The starting design is a 65-residue minibinder that rests its first and third helices against the ribosomal silencing factor RsfS from Bacteroidota.

Starting design: SPEEEEKIFNEVKEMLFNRFVRPARYKFGGKVTEEQVEKLRKEVDEADDVGEVYQAYKKFRESIN

Target: MAKKRKGASAEKLSDVIVKGMQEKKATDIVIMDLRKIKNAVADFFVICSGNSDKQLDAISDSVDAEVFKTLKENPWHTEGKNNKEWMLLDYIDVVVHIFRKDRREFYALERLWGDADITEIEDGK

Folding the sequences together gives this model.
């Protein structure tokens, strides 16, 4: 059963986030739909990888700008800028996760929420 | 270095702790007690990996219901 953002705008928000990620050449982009999981931390995770702390910052800025340009939304909070391995943009029901590529498997969010429905986004455009 | 890795993990723990508590207080208000938050803080502080951090969240979230 598909639902809106307050459900349907969450799907649109996720698509806009992906566009911002792709603009700065993020890789391994994944959308996780958590809505079937009771008591999950969010409805969706949008996850990607970058190769350096500088690229993580660039991806974060691009996502923020693209979402504001398209949807006039700002993150509720942005976290993780200091740790240089994992940044988080919190849009409440959609949470953006930007990992250093070499740390993505260590943190293993996909395994932790393994009941989620996963959509992998092709790199390259 | 081991010291820098520990510092980064502690920053990750703080990030995740805030992401757990902030939406819960927003959504559930007074149903979230200080005892529940303190228990979560302790379990997050004691966690050795992110999996344990999320197990602490699951206990915290279940305690609200």
């Amino acid at each position: 059963m598909a639902k809106k953002r307050k459900g349907a705008s969450a799907e649109k928000l996720s698509d806009v986030i992906v566009k911002g990620m792709q603009e700065k050449k993020a890789t391994d982009i994944v959308i996780m739909d958590l809505r079937k999981i009771k008591n999950a931390v969010a409805d969706f995770f949008v996850i990607c990888s970058g190769n350096s702390d500088k690229q993580l910052d660039a991806i974060s800025d691009s996502v923020d700008a693209e979402v504001f340009k398209t949807l006039k939304e700002n993150p509720w909070h942005t976290e993780g800028k200091n740790n240089k391995e994992w940044m988080l943009l919190d849009y409440i029901d959609v949470v953006v996760h930007i990992f250093r590529k070499d740390r993505r498997e260590f943190y293993a969010l996909e395994r932790l929420w393994g009941d989620a429905d996963i959509t992998e986004i092709e790199d390259g455009k | 270095s081991p010291e820098e890795e520990e510092k980064i993990f502690n920053e990750v723990k703080e990030m995740l702790f805030n992401r757990f508590v902030r939406p819960a207080r927003y959504k559930f208000g007074g149903k979230v007690t200080e005892e529940q938050v303190e228990k979560l803080r302790k379990e997050v502080d004691e966690a050795d990996d992110v999996g344990e951090v999320y197990q602490a969240y699951k206990k915290f979230r279940e305690s609200i219901n």

Binder helix 1 crosses the target's strands, meeting hydrophobic W76, W86 and L88 and acidic E79 and D90. Helix 3 reaches target Y107, L109, L112 and W113, and the loop carrying N39 and V41. All structures and binding changes here are computed predictions, not observations. Each mutant is made from, and compared with, the best design so far, called the incumbent.

## Mutant 1

Q: Should I expect I8M to boost binding?

A: No, expect essentially no change. In helix 1, methionine lies against target E85 just as isoleucine does, while binder E11 loses touch with target N83. The starting design remains the incumbent.

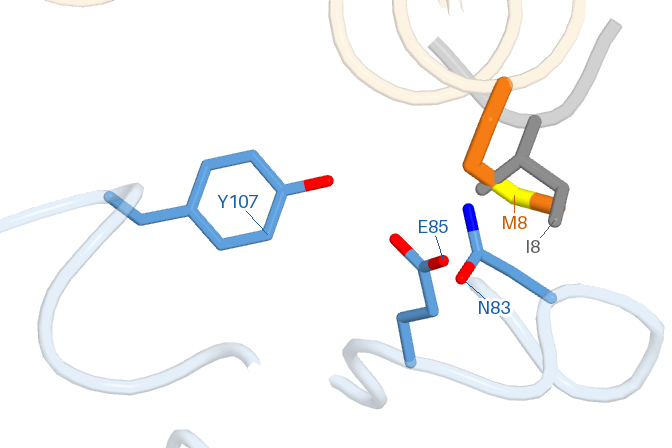
I8M near target N83, E85 and Y107, with the old side chain gray, the new one orange and target residues blue. In every panel, a dashed line is a polar contact in that particular model; a bond that most other predictions lack is treated as absent in the text.

## Mutant 2

Q: Should V50L be considered a gain-of-binding variant?

A: No, it is predicted to lose binding. This helix 3 valine nestles against target W86 and Y107. With leucine the binder cannot be placed reliably, perhaps because the longer side chain crowds those rings.

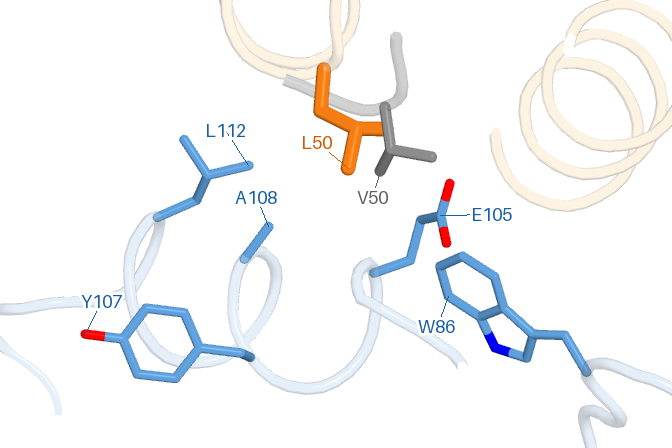
V50L beside target W86, Y107 and L112.

## Mutant 3

Q: Does M15W hurt or help binding to the target?

A: It hurts, by prediction. The flexible helix 1 methionine fits against target E79, W86 and L88. Tryptophan leaves the binder's placement uncertain, and its rigid rings may be too bulky here.

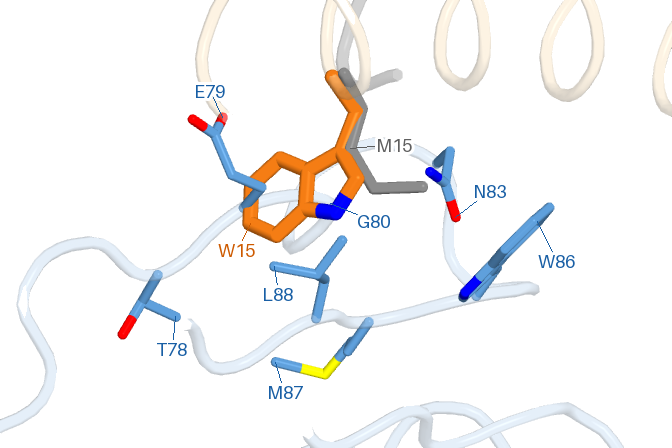
M15W laid onto the incumbent's pose, near target E79, W86 and L88.

## Mutant 4

Q: Would you keep I8N/M15L or drop it?

A: Drop it; predicted binding suffers. Polar asparagine replaces the isoleucine beside target E85, and branched leucine replaces the methionine on target W86 and L88. No dependable arrangement emerges, and neither swap can be blamed alone.

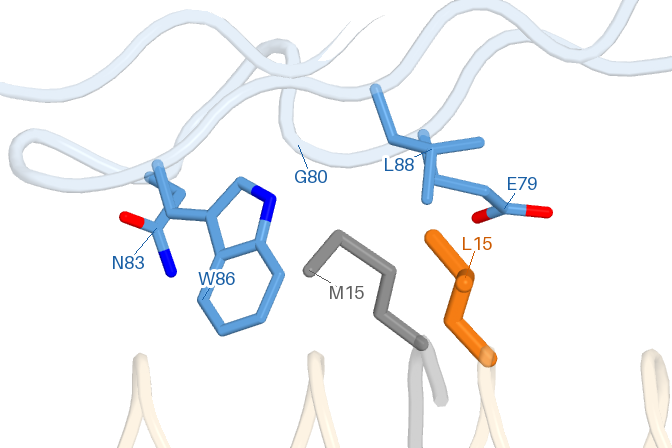
M15L near target E79, W86 and L88.

## Mutant 5

Q: Should I expect R19P to boost binding?

A: No, expect a decline. Binder R19 forms a salt bridge with target D90 and hydrogen bonds to the backbone of target V41 and I92. Proline can do neither and may kink helix 1; how the mutant sits is unresolved.

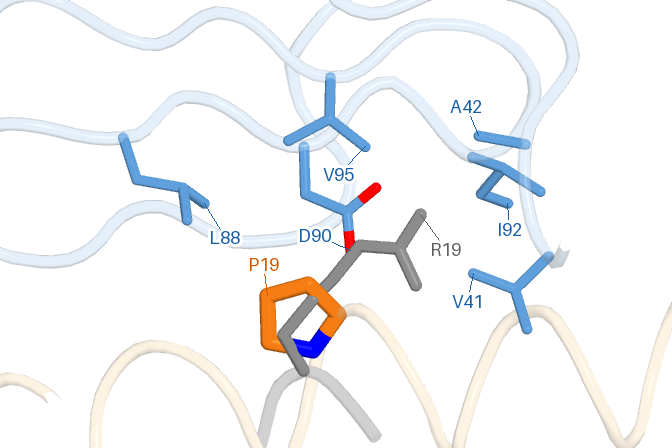
R19P among target V41, L88, D90 and I92.

## Mutant 6

Q: Is R19K/Y57W a gain-of-binding variant?

A: No, modelled binding weakens, and the binder sits differently. Lysine pairs with target E79 instead of D90 and lacks arginine's backbone hydrogen bonds. On helix 3, tryptophan meets target W113, whereas tyrosine holds target N39 and V41. Either swap could be responsible.

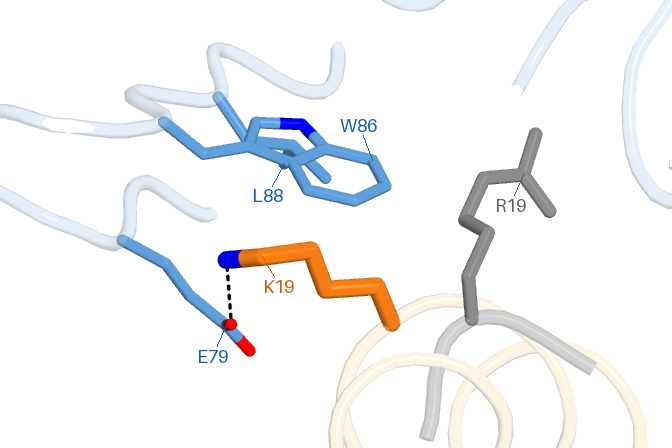
R19K near target E79, W86 and L88, with the old binder laid onto the new pose.

## Mutant 7

Q: Does V12T/M15V hurt or help?

A: It is predicted to hurt, and yields no trustworthy pose. Threonine adds a hydroxyl where binder V12 meets target W86 and Y107, while valine shortens position 15. Both could erode helix 1's hydrophobic contact.

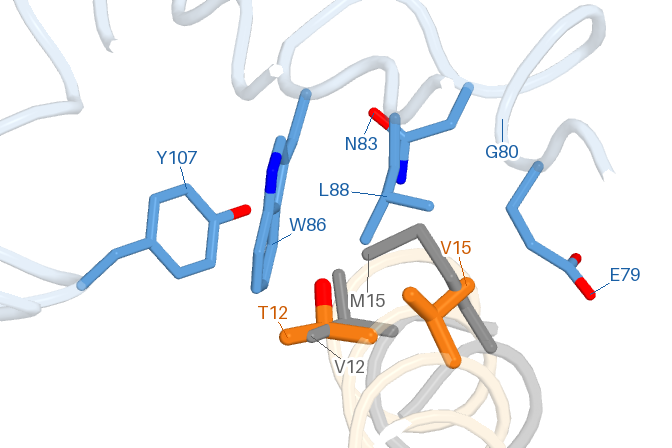
V12T/M15V near target W86, L88 and Y107.

## Mutant 8

Q: Would you keep I8T/M15F or drop it?

A: Drop it; computed binding suffers. The binder shifts, and threonine leaves target E85 to graze R103. Phenylalanine retains target W86 but loses E79 and L88, suggesting a poorer fit, though the two swaps are not separated.

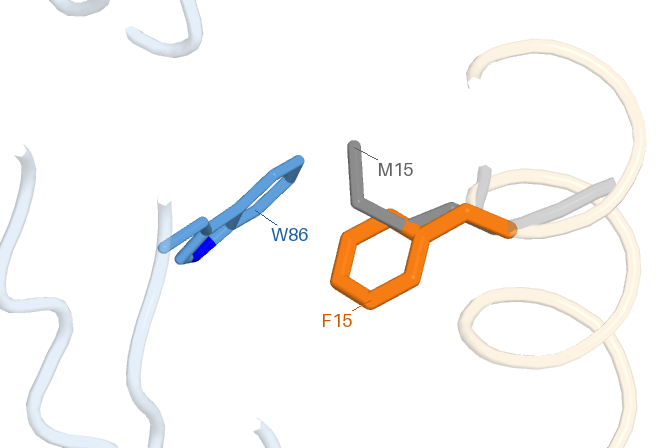
M15F beside target W86, with the old binder laid onto the new pose.

## Mutant 9

Q: Should I expect Y54L to boost binding?

A: No, a decline is expected. The helix 3 tyrosine spans target L109, L112 and W113, while leucine reaches only L112. New contacts with target N39 elsewhere apparently cannot make up for the missing ring.

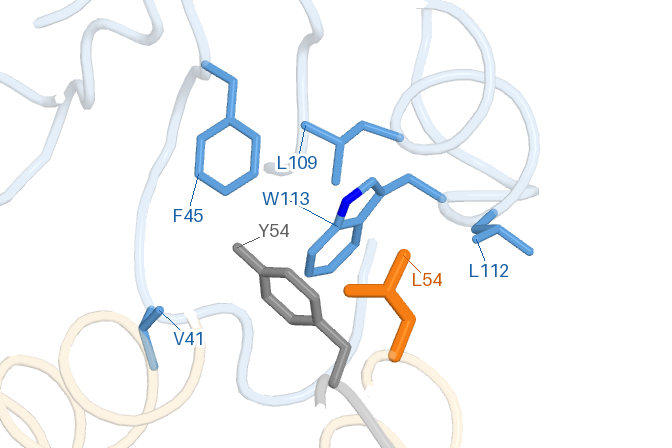
Y54L facing target L109, L112 and W113.

## Mutant 10

Q: Does M15R count as a gain-of-binding variant?

A: No, it loses predicted binding and has no clear placement. Although target E79 is nearby, arginine's charge probably suits target W86 and L88 less well than methionine's nonpolar chain.

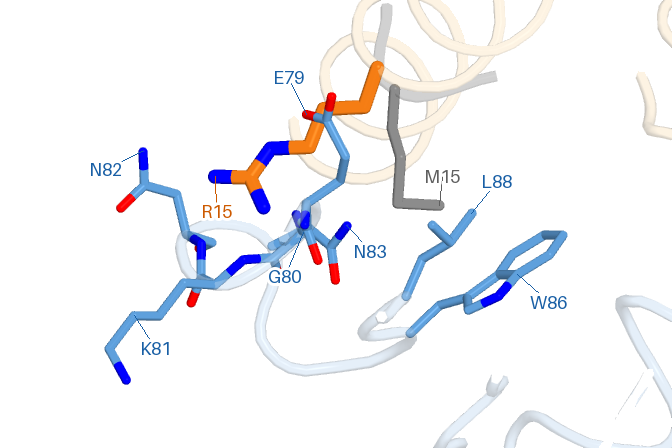
M15R laid onto the incumbent's pose, beside target E79, W86 and L88.

## Mutant 11

Q: Does R22T/E62N hurt or help binding?

A: It hurts in the prediction, leaving the pose in doubt. Helix 1's R22 forms salt bridges with target E79 and D90 and a hydrogen bond to H77, whereas helix 3's E62 only brushes target N39. Losing arginine is the likelier cause, though it is not tested alone.

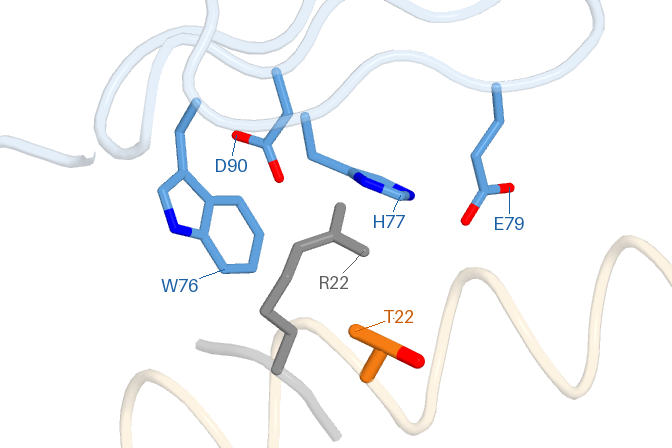
R22T near target W76, H77, E79 and D90.

## Mutant 12

Q: Would you keep G51R or drop it?

A: Keep it; predicted binding improves, making this the incumbent. Glycine has no lasting target contact, and arginine just skims target L112. So light a touch hardly explains the gain; replacing flexible glycine may also steady helix 3.

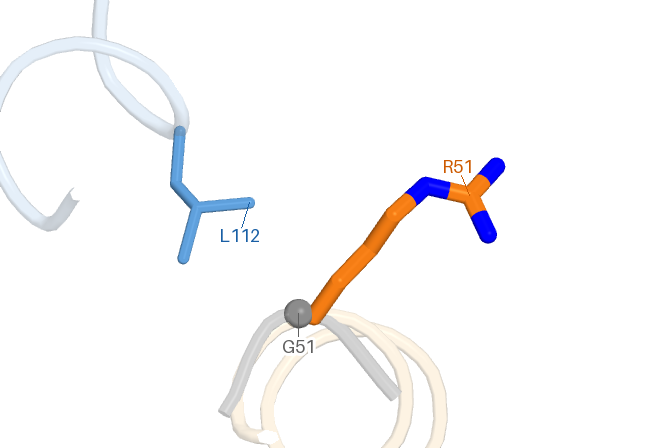
G51R beside target L112.

## Mutant 13

Q: Should I expect Y54F to boost binding?

A: Yes, a large boost is predicted. Phenylalanine keeps target L109, L112 and W113 and also meets V41, although binder Y57 loses its hydrogen bond to target N39. This hydrophobic patch probably prefers a ring with no hydroxyl to bury. The incumbent is now G51R/Y54F.

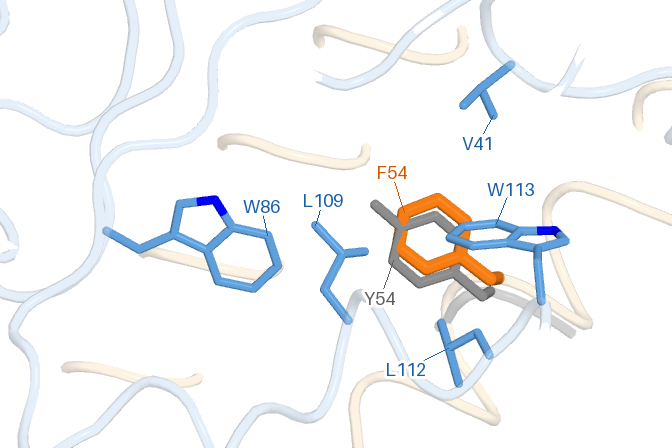
Y54F among target V41, L109, L112 and W113.

## Mutant 14

Q: Should Y57W be considered a gain-of-binding variant?

A: No, modelled binding falls sharply. Tyrosine rests on target V41, but tryptophan scarcely reaches A40 and V41. The binder shifts and its F20 also loses V41, suggesting that the larger ring fits this loop poorly.

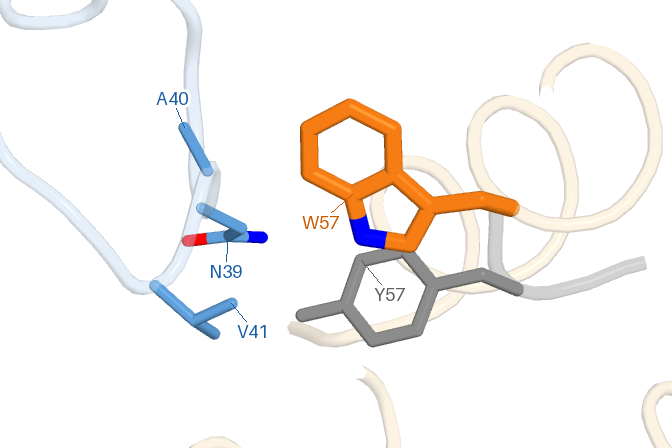
Y57W beside target N39, A40 and V41.

## Mutant 15

Q: Does R19K alone hurt or help?

A: It is predicted to hurt badly, with no reliable pose. Lysine preserves the charge, but probably cannot bridge target D90 and the backbone of V41 and I92 at once, as arginine's forked guanidinium does.

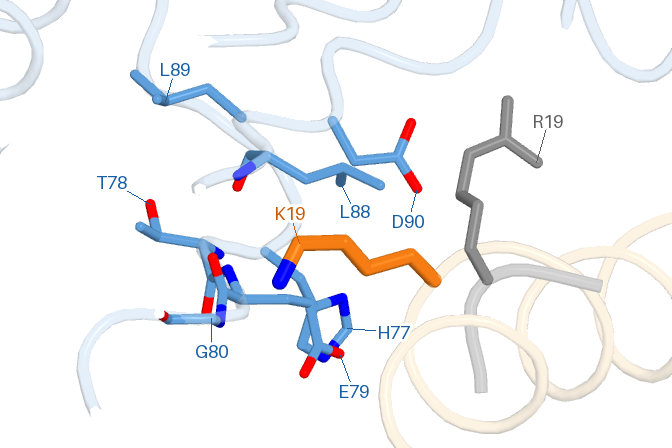
R19K laid onto the incumbent's pose, near target E79, L88 and D90.

## Mutant 16

Q: Would you keep P23G/D49N or drop it?

A: Keep it; computed binding improves, and both swaps join the incumbent. Glycine retains little of proline's contact with target W76, but binder R22 regains a salt bridge to target D90 and binder Y26 meets target I92. Loop position 49 makes no stable contact before or after. Removing proline may relax helix 1, though either swap could contribute.

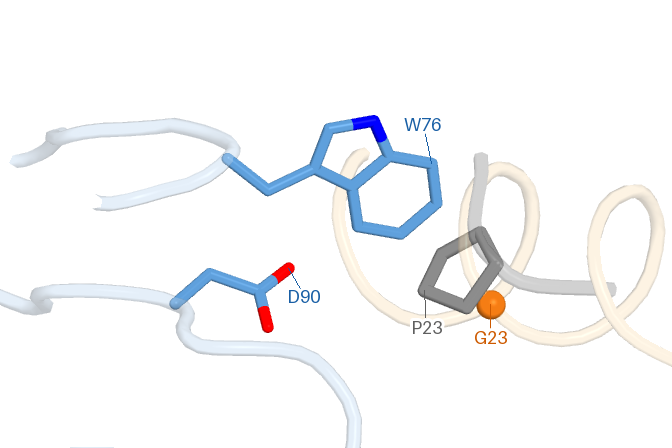
P23G near target W76 and D90.

## Mutant 17

Q: Should I expect R22V/F54M to boost binding?

A: No, expect a steep decline. Valine keeps target W76 but gives up arginine's bonds to H77, E79 and D90. Methionine still reaches target L109, L112 and W113, so position 22 looks the likelier cause, although losing the ring may matter too.

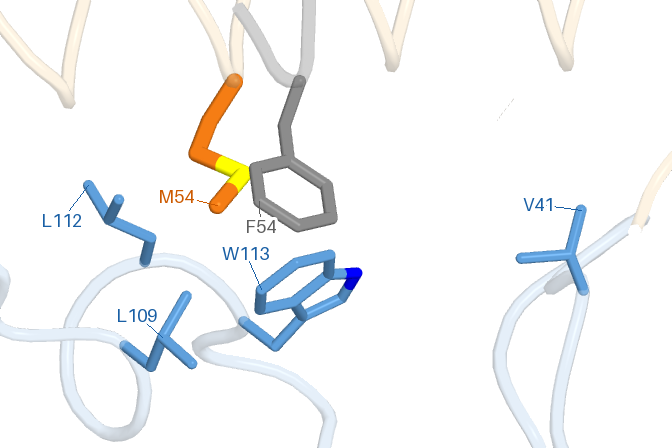
F54M facing target V41, L109, L112 and W113.

## Mutant 18

Q: Is Y57Q a gain-of-binding variant?

A: No, it is predicted to lose binding. Glutamine only grazes target V41 and W113, and binder F20 slips off V41. A flexible, polar side chain seems a poor substitute for tyrosine's ring against that valine.

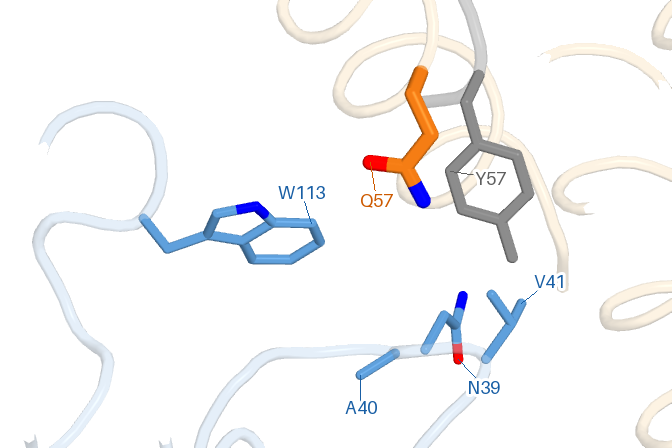
Y57Q near target N39, V41 and W113.

## What this target wants

The best design carries P23G/D49N/G51R/Y54F, and its predicted binding is far better than the start's, with a confidently modelled interface.

Final design: SPEEEEKIFNEVKEMLFNRFVRGARYKFGGKVTEEQVEKLRKEVDEADNVREVFQAYKKFRESIN

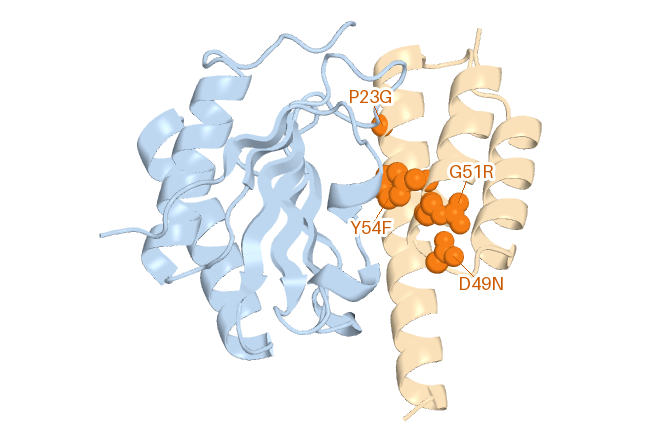
The whole final complex, with the target pale blue, the binder pale orange and side chains that differ from the start as orange spheres.

On binder helix 1, the predictions favor arginines at 19 and 22, facing target D90 and E79. Lysine does not substitute at 19, while the case for 22 rests on paired swaps. They also favor M15 against target W86 and L88, and small hydrophobic V12 and V50 against target W86 and Y107, though V12 is never changed alone.

On helix 3, they favor phenylalanine at 54 for the target's L109, L112 and W113 patch, tyrosine at 57 against target V41, and arginine over glycine at 51. Binder G23 and N49 are supported only as a pair. The predictions argue against bulk or charge at 15, proline at 19, leucine at 50 or 54, and tryptophan or glutamine at 57.